# Reading a Binder Interface Step by Step: A Minibinder on an HNH Endonuclease

The target is an HNH endonuclease from Eggerthellaceae, and the binder is an 80-residue minibinder.

Target sequence: MLRSCPACGRIHDSRIKCRRKQYAPRESRASKYRSTGDWQRTRNEVRDLDLNMCVVCRSLGDVTTDGLGVHHIVPLEEDFDLRNDLGNCITLCSMHHEEAERGDISRSALRDLIERYRTRE

Starting binder sequence: NQDEKDEKELERMVRIFRKATKLLSEKLIEKKLKPSLKKIRRMEKKYGNKRLARRFIRRFRRIMKKKGMLKEFKRIKREV

Predicted complex (target, then binder):
Amino acid sequence: MLRSCPACGRIHDSRIKCRRKQYAPRESRASKYRSTGDWQRTRNEVRDLDLNMCVVCRSLGDVTTDGLGVHHIVPLEEDFDLRNDLGNCITLCSMHHEEAERGDISRSALRDLIERYRTRE
Amino acid sequence: NQDEKDEKELERMVRIFRKATKLLSEKLIEKKLKPSLKKIRRMEKKYGNKRLARRFIRRFRRIMKKKGMLKEFKRIKREV
């Protein structure tokens, strides 16, 4: 039976022992980071830069302040060094956050929104 | 303590709203004001600090008055 492996995230037969369980540090590193003060400070700064609103909704002429998260444009799993980079983080409502994670909103589109809407302080 | 945390969050909200009034159209300022006042009311209800809530509602009123939007503030406050 093929399932997403809880240890490595790849789809393979659940009856087969996953050798990649030994690489759990990547998912653990992202999880540990999100509980740090660095993340708290970064998230709060990004929220402030984005006026505590979903930036995609703002571009459409709407204000959405509920269900906000901060999305890493380049995911932590892909490039951990960008974890605190304000230019890699954007405030999105839950709907647009899910769309961004699926790739339905491109990374270049999200970067363009940051450039368009943030004040340089 | 909880009063200190509430005040810090309310100060942040005012700072962001003041920036918003410089950057957003009046339509978007109105759309942002209502959730801000609702949050002040929720914090008052959850933590019981009526004096703090009244103080910060007055600060939002002052910002809107200076922007020439006092009528809109009064209307939106009644809705909250």
């Amino acid at each position: 039976m093929l399932r997403s492996c809880p240890a490595c995230g790849r789809i393979h037969d659940s009856r087969i022992k996953c050798r990649r369980k030994q690489y759990a540090p990547r998912e653990s590193r992202a999880s540990k980071y999100r509980s740090t003060g660095d993340w708290q400070r970064t998230r709060n700064e990004v929220r402030d830069l984005d006026l505590n609103m979903c930036v995609v909704c703002r571009s459409l002429g709407d204000v959405t302040t509920d269900g906000l998260g901060v999305h890493h444009i380049v995911p932590l799993e892909e490039d951990f060094d960008l974890r605190n980079d304000l230019g890699n983080c954007i405030t999105l409502c839950s709907m647009h956050h899910e769309e961004a994670e699926r790739g339905d909103i491109s990374r270049s589109a999200l970067r363009d929104l940051i450039e368009r809407y943030r004040t340089r302080e | 303590n909880q009063d200190e945390k509430d005040e810090k969050e309310l100060e942040r909200m005012v700072r962001i709203f003041r920036k918003a009034t410089k950057l957003l159209s009046e339509k978007l300022i109105e759309k942002k004001l209502k959730p801000s006042l609702k949050k002040i009311r929720r914090m008052e209800k959850k933590y019981g600090n009526k004096r703090l809530a009244r103080r910060f509602i007055r600060r939002f009123r002052r910002i809107m008055k200076k922007k020439g939007m006092l009528k809109e503030f009064k209307r939106i406050k009644r809705e909250v």

Every structure and every change in binding described here was computed by a model that judges predicted interfaces; nothing was measured.

## Helix 1, facing Asp48

Step 1 put leucine in place of Arg15, on the binder's helix 1. The affinity class was predicted to be badly compromised. In the starting design, Arg15 formed a salt bridge with the target's Asp48. With leucine there, the model could not settle on a dependable placement, so the new contacts cannot be read. A likely reason is the loss of charge: leucine is nonpolar and cannot pair with an aspartate. The starting design remained the current lead.

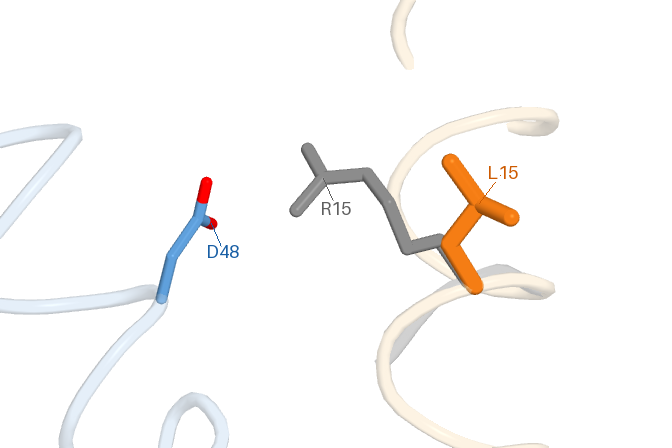
Leucine in place of the binder's Arg15, laid onto the earlier design's pose, with the old side chain in gray, the new one in orange and the target's Asp48 in blue. Dashes in these pictures mark polar contacts in a single prediction; the text follows the consensus of the predictions, so the two can differ.

## Helix 2 and the loop before it

Step 2 put arginine in place of Leu28, near the start of the binder's helix 2. The affinity flag was predicted to be down, and by a wide margin. Leu28 had rested against Gly61, Asp62 and Val63, in a loop of the target. The model gave no trustworthy position for the arginine. Arginine could in principle attract Asp62, but that did not rescue the prediction. Perhaps a large charged group is a poor substitute for a greasy one beside Val63. The lead did not change.

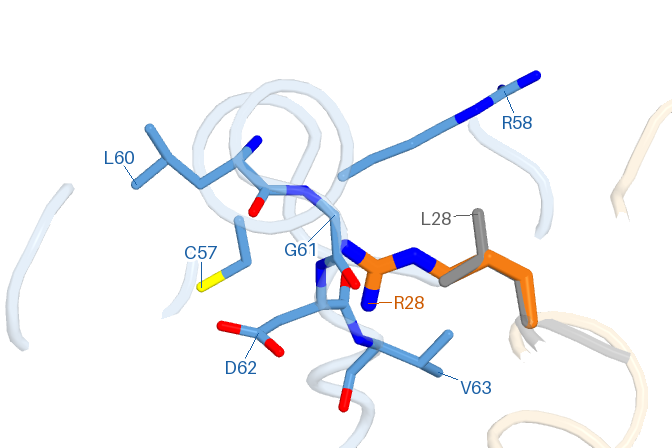
Arginine in place of the binder's Leu28, laid onto the earlier design's pose, with the target's Cys57, Arg58, Leu60, Gly61, Asp62 and Val63.

Step 3 combined two mutations: methionine in place of Leu24, in the loop joining the two helices, and glutamate in place of Leu28. Once both were made, the binder was predicted to grip the target far more loosely than the current lead did. Leu24 had touched the target's Met53 and Arg58, while Leu28 had covered Gly61, Asp62 and Val63. Neither replacement was placed with confidence. Glutamate brings a negative charge close to the negative Asp62, which may have contributed, but the pair was tested together and this step cannot divide the blame. The starting design still led.

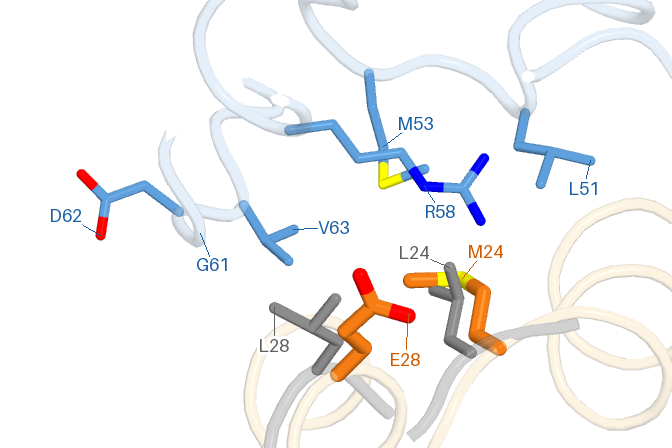
Methionine in place of the binder's Leu24 and glutamate in place of its Leu28, with the target's Leu51, Met53, Arg58, Gly61, Asp62 and Val63.

Step 4 also carried two mutations, both on helix 2: tryptophan in place of Leu28 and arginine in place of Lys32. The binder was predicted to end up binding far worse. Leu28 had the same three neighbors as before. Lys32 had used its side chain to hydrogen-bond to the backbone of the target's Leu51, and had also lain against Met53. No reliable arrangement emerged for either new residue. Both are bulkier than what they replaced, so crowding is a possible cause, though the step does not show which mutation mattered more. The lead stayed where it was.

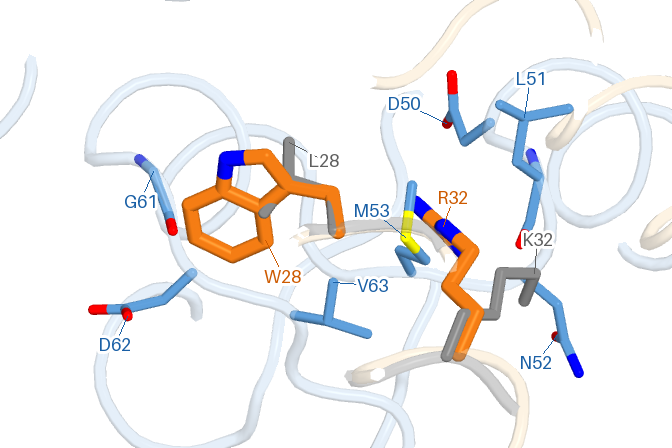
Tryptophan in place of the binder's Leu28 and arginine in place of its Lys32, laid onto the earlier design's pose, with the target's Asp50, Leu51, Asn52, Met53, Gly61, Asp62 and Val63.

Step 5 put proline in place of Ser25, in the loop between the helices. The predicted verdict was strongly beneficial, and this variant became the current lead. Neither serine nor proline made a lasting contact with the target. Elsewhere, Leu24 gained contact with the target's Leu51, while Ile16 on helix 1 lost its contact with Asp48. One contact gained and one lost do not account for so large a predicted gain. Proline does restrict its own stretch of backbone, and a steadier loop might have helped, but the contacts cannot confirm it.

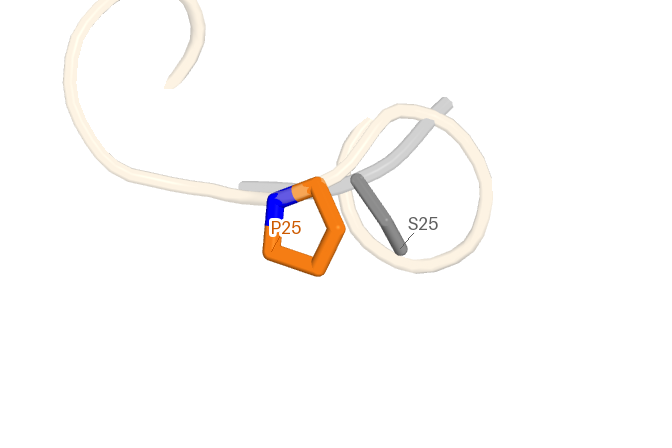
Proline in place of the binder's Ser25, with no target residue close enough to be drawn.

Step 6, made on the proline-bearing lead, put aspartate in place of Lys31 and arginine in place of Lys32. The affinity class was predicted to be severely compromised. Lys31 had been doing three jobs: its side chain hydrogen-bonded to the backbone of Gly61, it formed a salt bridge with Asp62, and it lay along Val63. Lys32 had hydrogen-bonded to the backbone of Leu51 and touched Leu51 and Val63. The model was unsure where either replacement would sit. Aspartate reverses the charge facing Asp62, so repulsion in place of attraction is a plausible part of the story. The arginine's share is unknown. The lead was unchanged.

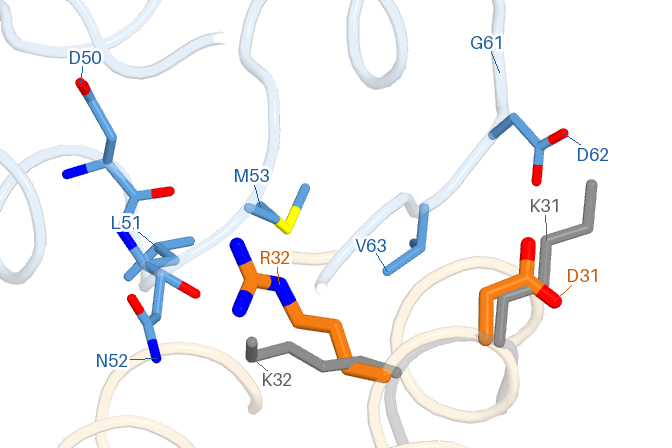
Aspartate in place of the binder's Lys31 and arginine in place of its Lys32, laid onto the earlier design's pose, with the target's Asp50, Leu51, Asn52, Met53, Gly61, Asp62 and Val63.

## Helix 1 and its neighbors across the loop

Step 7 made two mutations on helix 1: tyrosine in place of Arg12 and glutamine in place of Leu23. The affinity flag was predicted to be up, a plain improvement, and the double mutant became the current lead. Arg12 had formed a salt bridge with Asp48; Tyr12 instead hydrogen-bonded to Asp48 and rested against Asn52. Gln23 kept the contact with Leu51 that Leu23 had made. Ile16 regained its contact with Asp48, and Lys32 lost its contact with Leu51. In the starting design, Arg12 had also sat near the target's Arg47, so removing a like charge may have helped. Because the two mutations came together, neither can claim the gain.

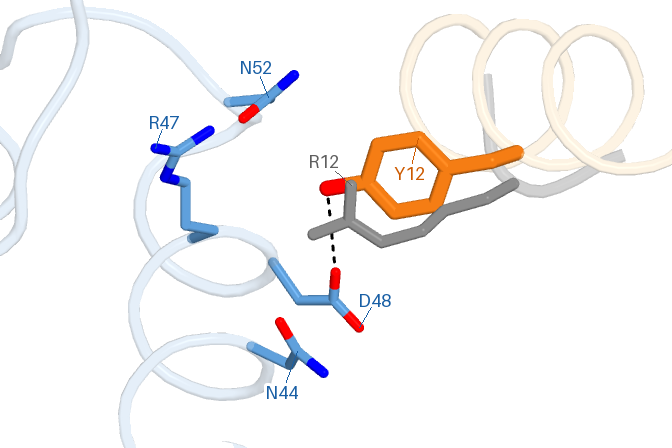
Tyrosine in place of the binder's Arg12, with the target's Asn44, Arg47, Asp48 and Asn52.

Step 8 put lysine in place of Arg18, also on helix 1. Once this was done, the binder was predicted to grip the target about as tightly as the current lead did. Neither the arginine nor the lysine held a steady contact with the target, and both carry a positive charge, so a neutral result is unsurprising. The mutation was not carried forward, and Arg18 stayed in the lead.

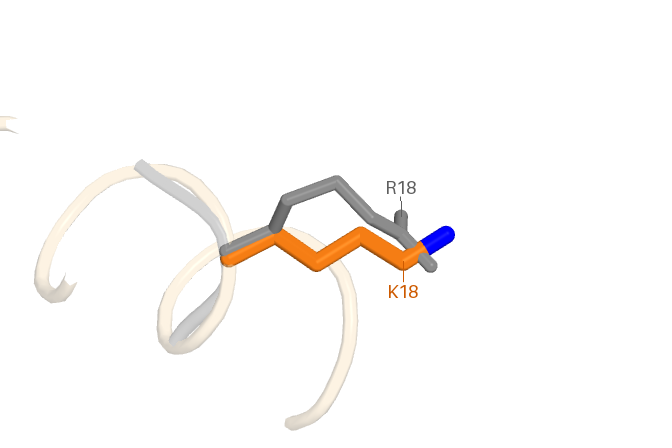
Lysine in place of the binder's Arg18, with no target residue close enough to be drawn.

Step 9 returned to helix 2 and put glutamate in place of Leu28, this time by itself. The binder was predicted to end up binding far worse. Leu28 still lay against Gly61, Asp62 and Val63 in the lead, and the glutamate had no dependable placement. This isolates a mutation that had been paired with another in step 3: glutamate at position 28 is enough to bring a large predicted loss. Its negative charge near Asp62 again offers a reasonable explanation. The lead from step 7 stood.

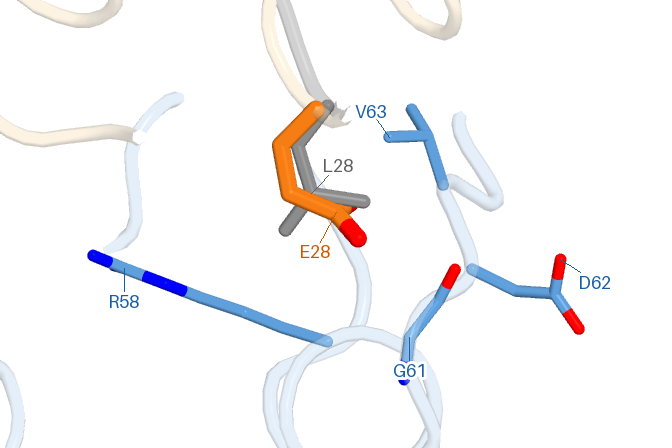
Glutamate in place of the binder's Leu28, laid onto the earlier design's pose, with the target's Arg58, Gly61, Asp62 and Val63.

Step 10 put methionine in place of Ala20, on helix 1. The predicted verdict was heavily detrimental. Ala20 made only a marginal contact with the target's Leu51, so there was little direct contact to lose. Methionine is much larger, and the small space occupied by alanine may not have accommodated it. The model's uncertainty about the new pose keeps that an inference. The lead did not change.

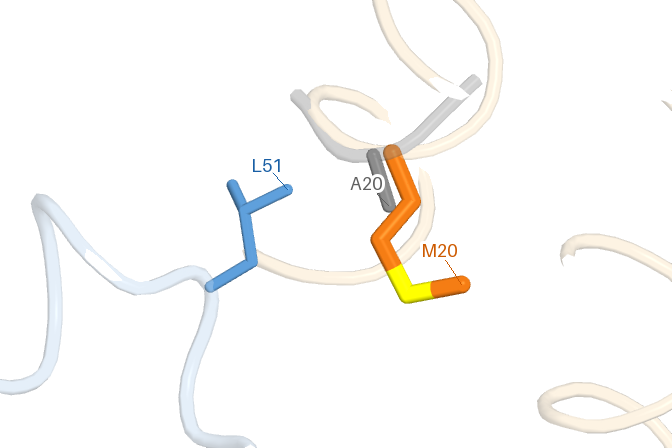
Methionine in place of the binder's Ala20, with the target's Leu51.

Step 11 put histidine in place of Lys31, on helix 2. The affinity class was predicted to be greatly compromised. Lys31 had kept its hydrogen bond to the backbone of Gly61, its salt bridge with Asp62 and its contact with Val63. None of these could be traced confidently for the histidine. Histidine is shorter than lysine and usually carries little positive charge, which makes it a weaker partner for Asp62. Unlike step 6, this step changed position 31 alone. The lead held.

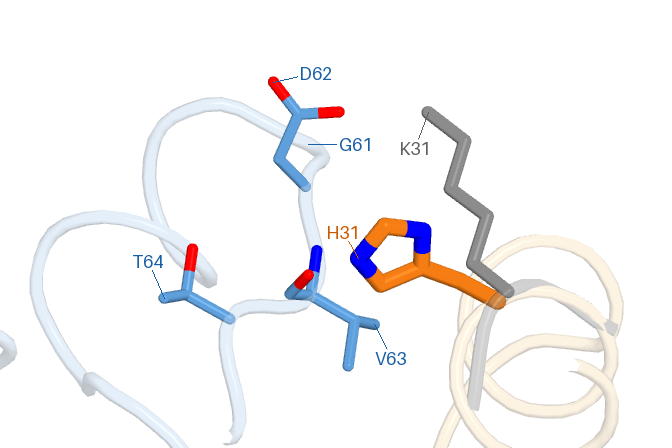
Histidine in place of the binder's Lys31, laid onto the earlier design's pose, with the target's Gly61, Asp62, Val63 and Thr64.

Step 12 put isoleucine in place of Leu24, in the connecting loop. The affinity flag was predicted to be down, again by a wide margin. Leu24 now touched Leu51, Met53 and Arg58 of the target. Isoleucine is just as greasy and contains the same number of atoms, so polarity and overall size cannot explain the result. The different branching of its side chain may matter, but no firm pose was available to show how. The lead was retained.

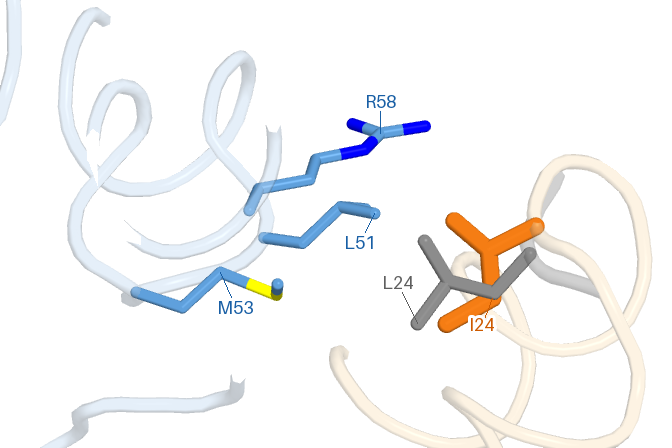
Isoleucine in place of the binder's Leu24, laid onto the earlier design's pose, with the target's Leu51, Met53 and Arg58.

## Helix 2, from Lys31 to position 35

Step 13 put valine in place of Pro35, on helix 2. With that mutation, the binder was predicted to grip the target more tightly than the current lead did, a plain gain, and the variant took over as lead. Pro35 had only grazed the target's Thr65, whereas Val35 rested against it properly. Leu28 lost its contact with Val63 but kept those with Gly61 and Asp62. The firmer contact at Thr65 is the simplest explanation, and since only one residue changed, the predicted gain belongs to this mutation.

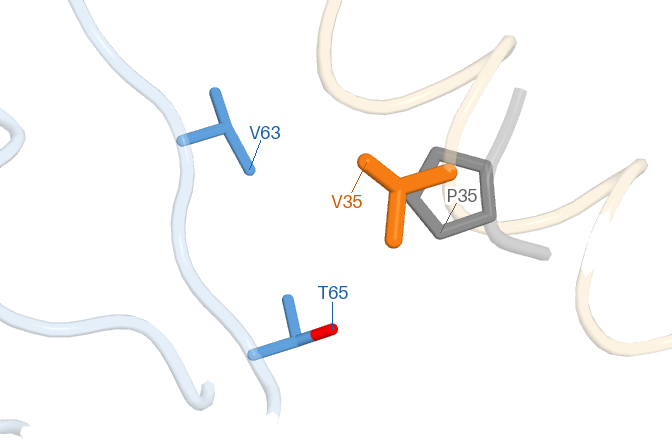
Valine in place of the binder's Pro35, with the target's Val63 and Thr65.

Step 14 placed two aromatic residues side by side: tryptophan for Lys31 and phenylalanine for Lys32. The binder was predicted to end up binding far worse. Here the new contacts could be read. Trp31 still touched Asp62 and Val63, but the salt bridge and the hydrogen bond to the backbone of Gly61 were gone. Phe32 kept Met53 and Val63 and added Thr65, but lost the hydrogen bond to the backbone of Leu51. Surface contact survived while polar and charged links vanished, and that exchange probably explains the loss. The step cannot rank the two mutations. The valine-bearing lead stayed in place.

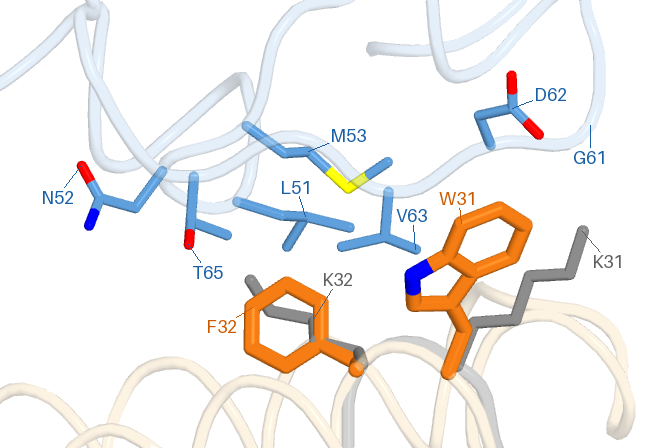
Tryptophan in place of the binder's Lys31 and phenylalanine in place of its Lys32, with the target's Leu51, Asn52, Met53, Gly61, Asp62, Val63 and Thr65.

Step 15 put asparagine in place of Arg15, on helix 1, and tryptophan in place of Lys31, on helix 2. The predicted verdict was strongly detrimental. Arg15 had paired with Asp48 and Lys31 with Asp62, one salt bridge on each helix. Neither replacement carries a charge, so both pairings would be expected to disappear, though the model offered no settled pose in which to check. The mutations' separate effects remain unknown. The lead was untouched.

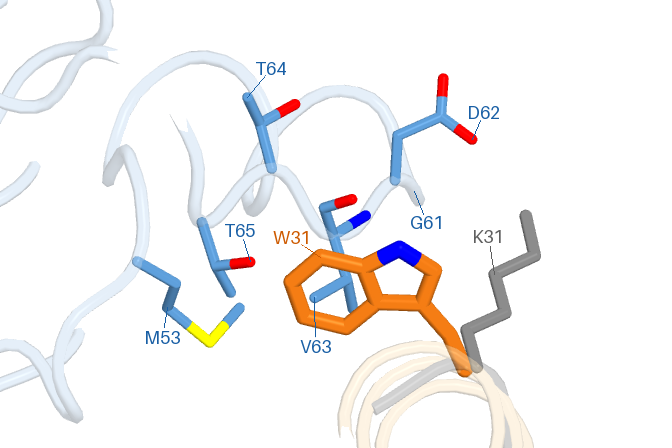
Tryptophan in place of the binder's Lys31, laid onto the earlier design's pose, with the target's Met53, Gly61, Asp62, Val63, Thr64 and Thr65.

Step 16 put lysine in place of Leu24, in the loop. The affinity class was predicted to be profoundly compromised. In the lead, Leu24 touched Leu51 and Arg58. Lysine would bring a positive charge toward the positive Arg58 and give up a greasy contact with Leu51, a poor exchange on simple chemical grounds. Its actual position was not resolved with confidence. The lead remained.

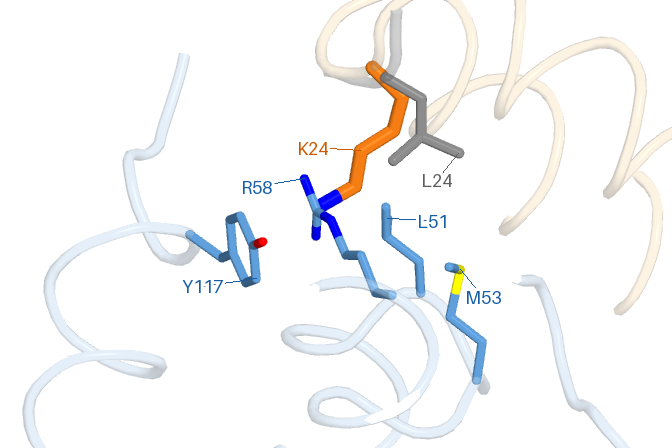
Lysine in place of the binder's Leu24, laid onto the earlier design's pose, with the target's Leu51, Met53, Arg58 and Tyr117.

Step 17 put asparagine in place of Lys31, alone. The affinity flag was predicted to be far down. Asn31 kept the contact with Val63 but lost both the salt bridge with Asp62 and the hydrogen bond to the backbone of Gly61. Nearby, Leu28 lost Asp62 and Lys32 lost Met53. Asparagine is polar but shorter than lysine and uncharged, which fits the missing links. The lead carried on unchanged.

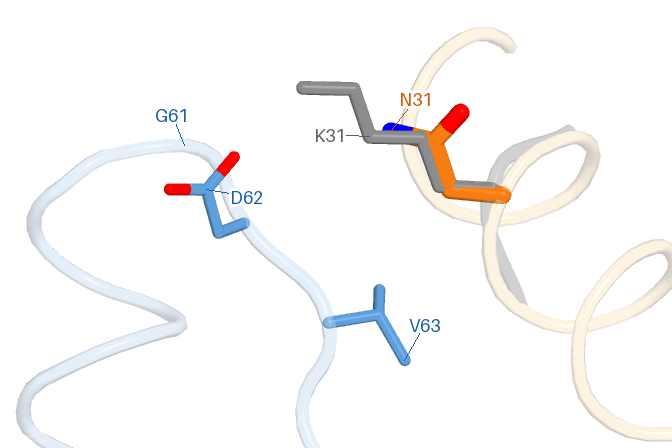
Asparagine in place of the binder's Lys31, with the target's Gly61, Asp62 and Val63.

## The middle of helix 1

Step 18 put alanine in place of Lys19. With this mutation, the binder was predicted to grip the target much more loosely than the current lead did. Lys19 had hydrogen-bonded through its side chain to the backbone of Asp48 and lain against Leu51. Alanine is too short and too nonpolar to replace that hydrogen bond, which probably accounts for some of the loss, although the variant's pose was not clear. The lead was kept.

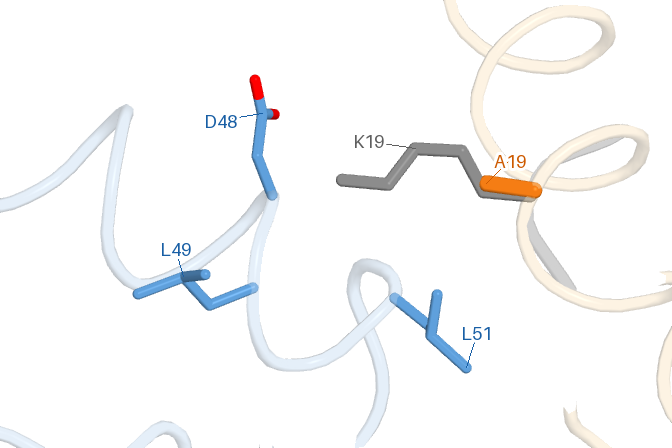
Alanine in place of the binder's Lys19, laid onto the earlier design's pose, with the target's Asp48, Leu49 and Leu51.

Step 19 put tryptophan in place of Lys19 and leucine in place of Ala20. The binder was predicted to end up binding far worse. Lys19 had the same two roles as in step 18, and Ala20 still only skimmed Leu51. The model did not commit to a position for either newcomer. Both are larger than the residues they replaced, so crowding near Leu51 is possible, but the two effects cannot be separated. The lead from step 13 was kept.

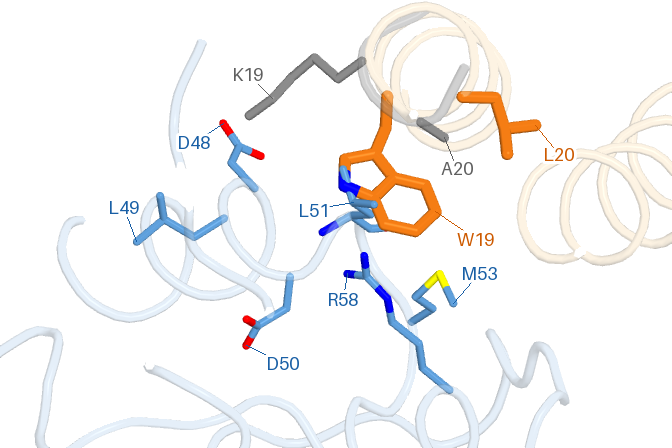
Tryptophan in place of the binder's Lys19 and leucine in place of its Ala20, laid onto the earlier design's pose, with the target's Asp48, Leu49, Asp50, Leu51, Met53 and Arg58.

## The final design

The best design overall was the lead from step 13. It carries proline at 25, tyrosine at 12, glutamine at 23 and valine at 35, and was predicted to bind far better than the starting design. The model was confident in its interface.

Final binder sequence: NQDEKDEKELEYMVRIFRKATKQLPEKLIEKKLKVSLKKIRRMEKKYGNKRLARRFIRRFRRIMKKKGMLKEFKRIKREV

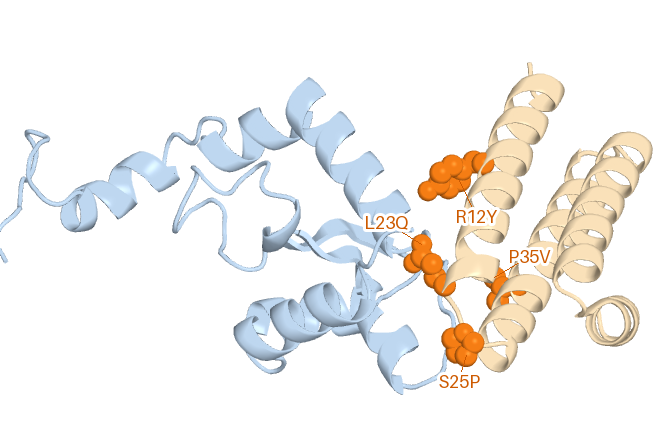
The whole final complex, with the target in pale blue, the binder in pale orange and the side chains that differ from the start as orange spheres.

## What this target wants from a binder

The predictions favor a binder that meets two negative points on the target, Asp48 and Asp62, with well-placed partners, and fills the space between them with side chains of the proper size.

At Asp48, they favor keeping Arg15, since leucine alone brought a large predicted loss. Tyr12 adds a hydrogen bond to Asp48 and a contact with Asn52, but it arrived with Gln23, so credit for that gain stays shared. Lys19 also deserves keeping: it reaches the backbone of Asp48, and alanine alone was predicted to be much worse.

At Asp62, Lys31 is the clearest requirement. Histidine and asparagine each brought a large predicted loss alone, and aspartate and tryptophan did so in company. The common thread is the loss of a long, positively charged side chain. Arginine was never tried there, so charge alone may or may not be enough.

Between these points, the predictions favor leucine at 28 and 24. Charged replacements at 28 did badly alone, and at 24 so did lysine and even isoleucine, which suggests that shape counts as well as greasiness. Tryptophan at 28 and methionine at 24 were tested only alongside other mutations. Position 20 seems to prefer a small residue, as methionine alone was predicted to be much worse. At 35, valine's contact with Thr65 was favored over proline.

Some doubts remain. Lys32 links to the backbone of Leu51, but it was only ever changed together with a neighbor, so its own importance is unproven. Proline at 25 helped greatly in the predictions without touching the target, and position 18 tolerated lysine with no clear change.

The main things to avoid are removing the positive charge at 15 or 31, placing a charge at 24 or 28, and trading polar links for aromatic bulk on the strength of surface contact alone.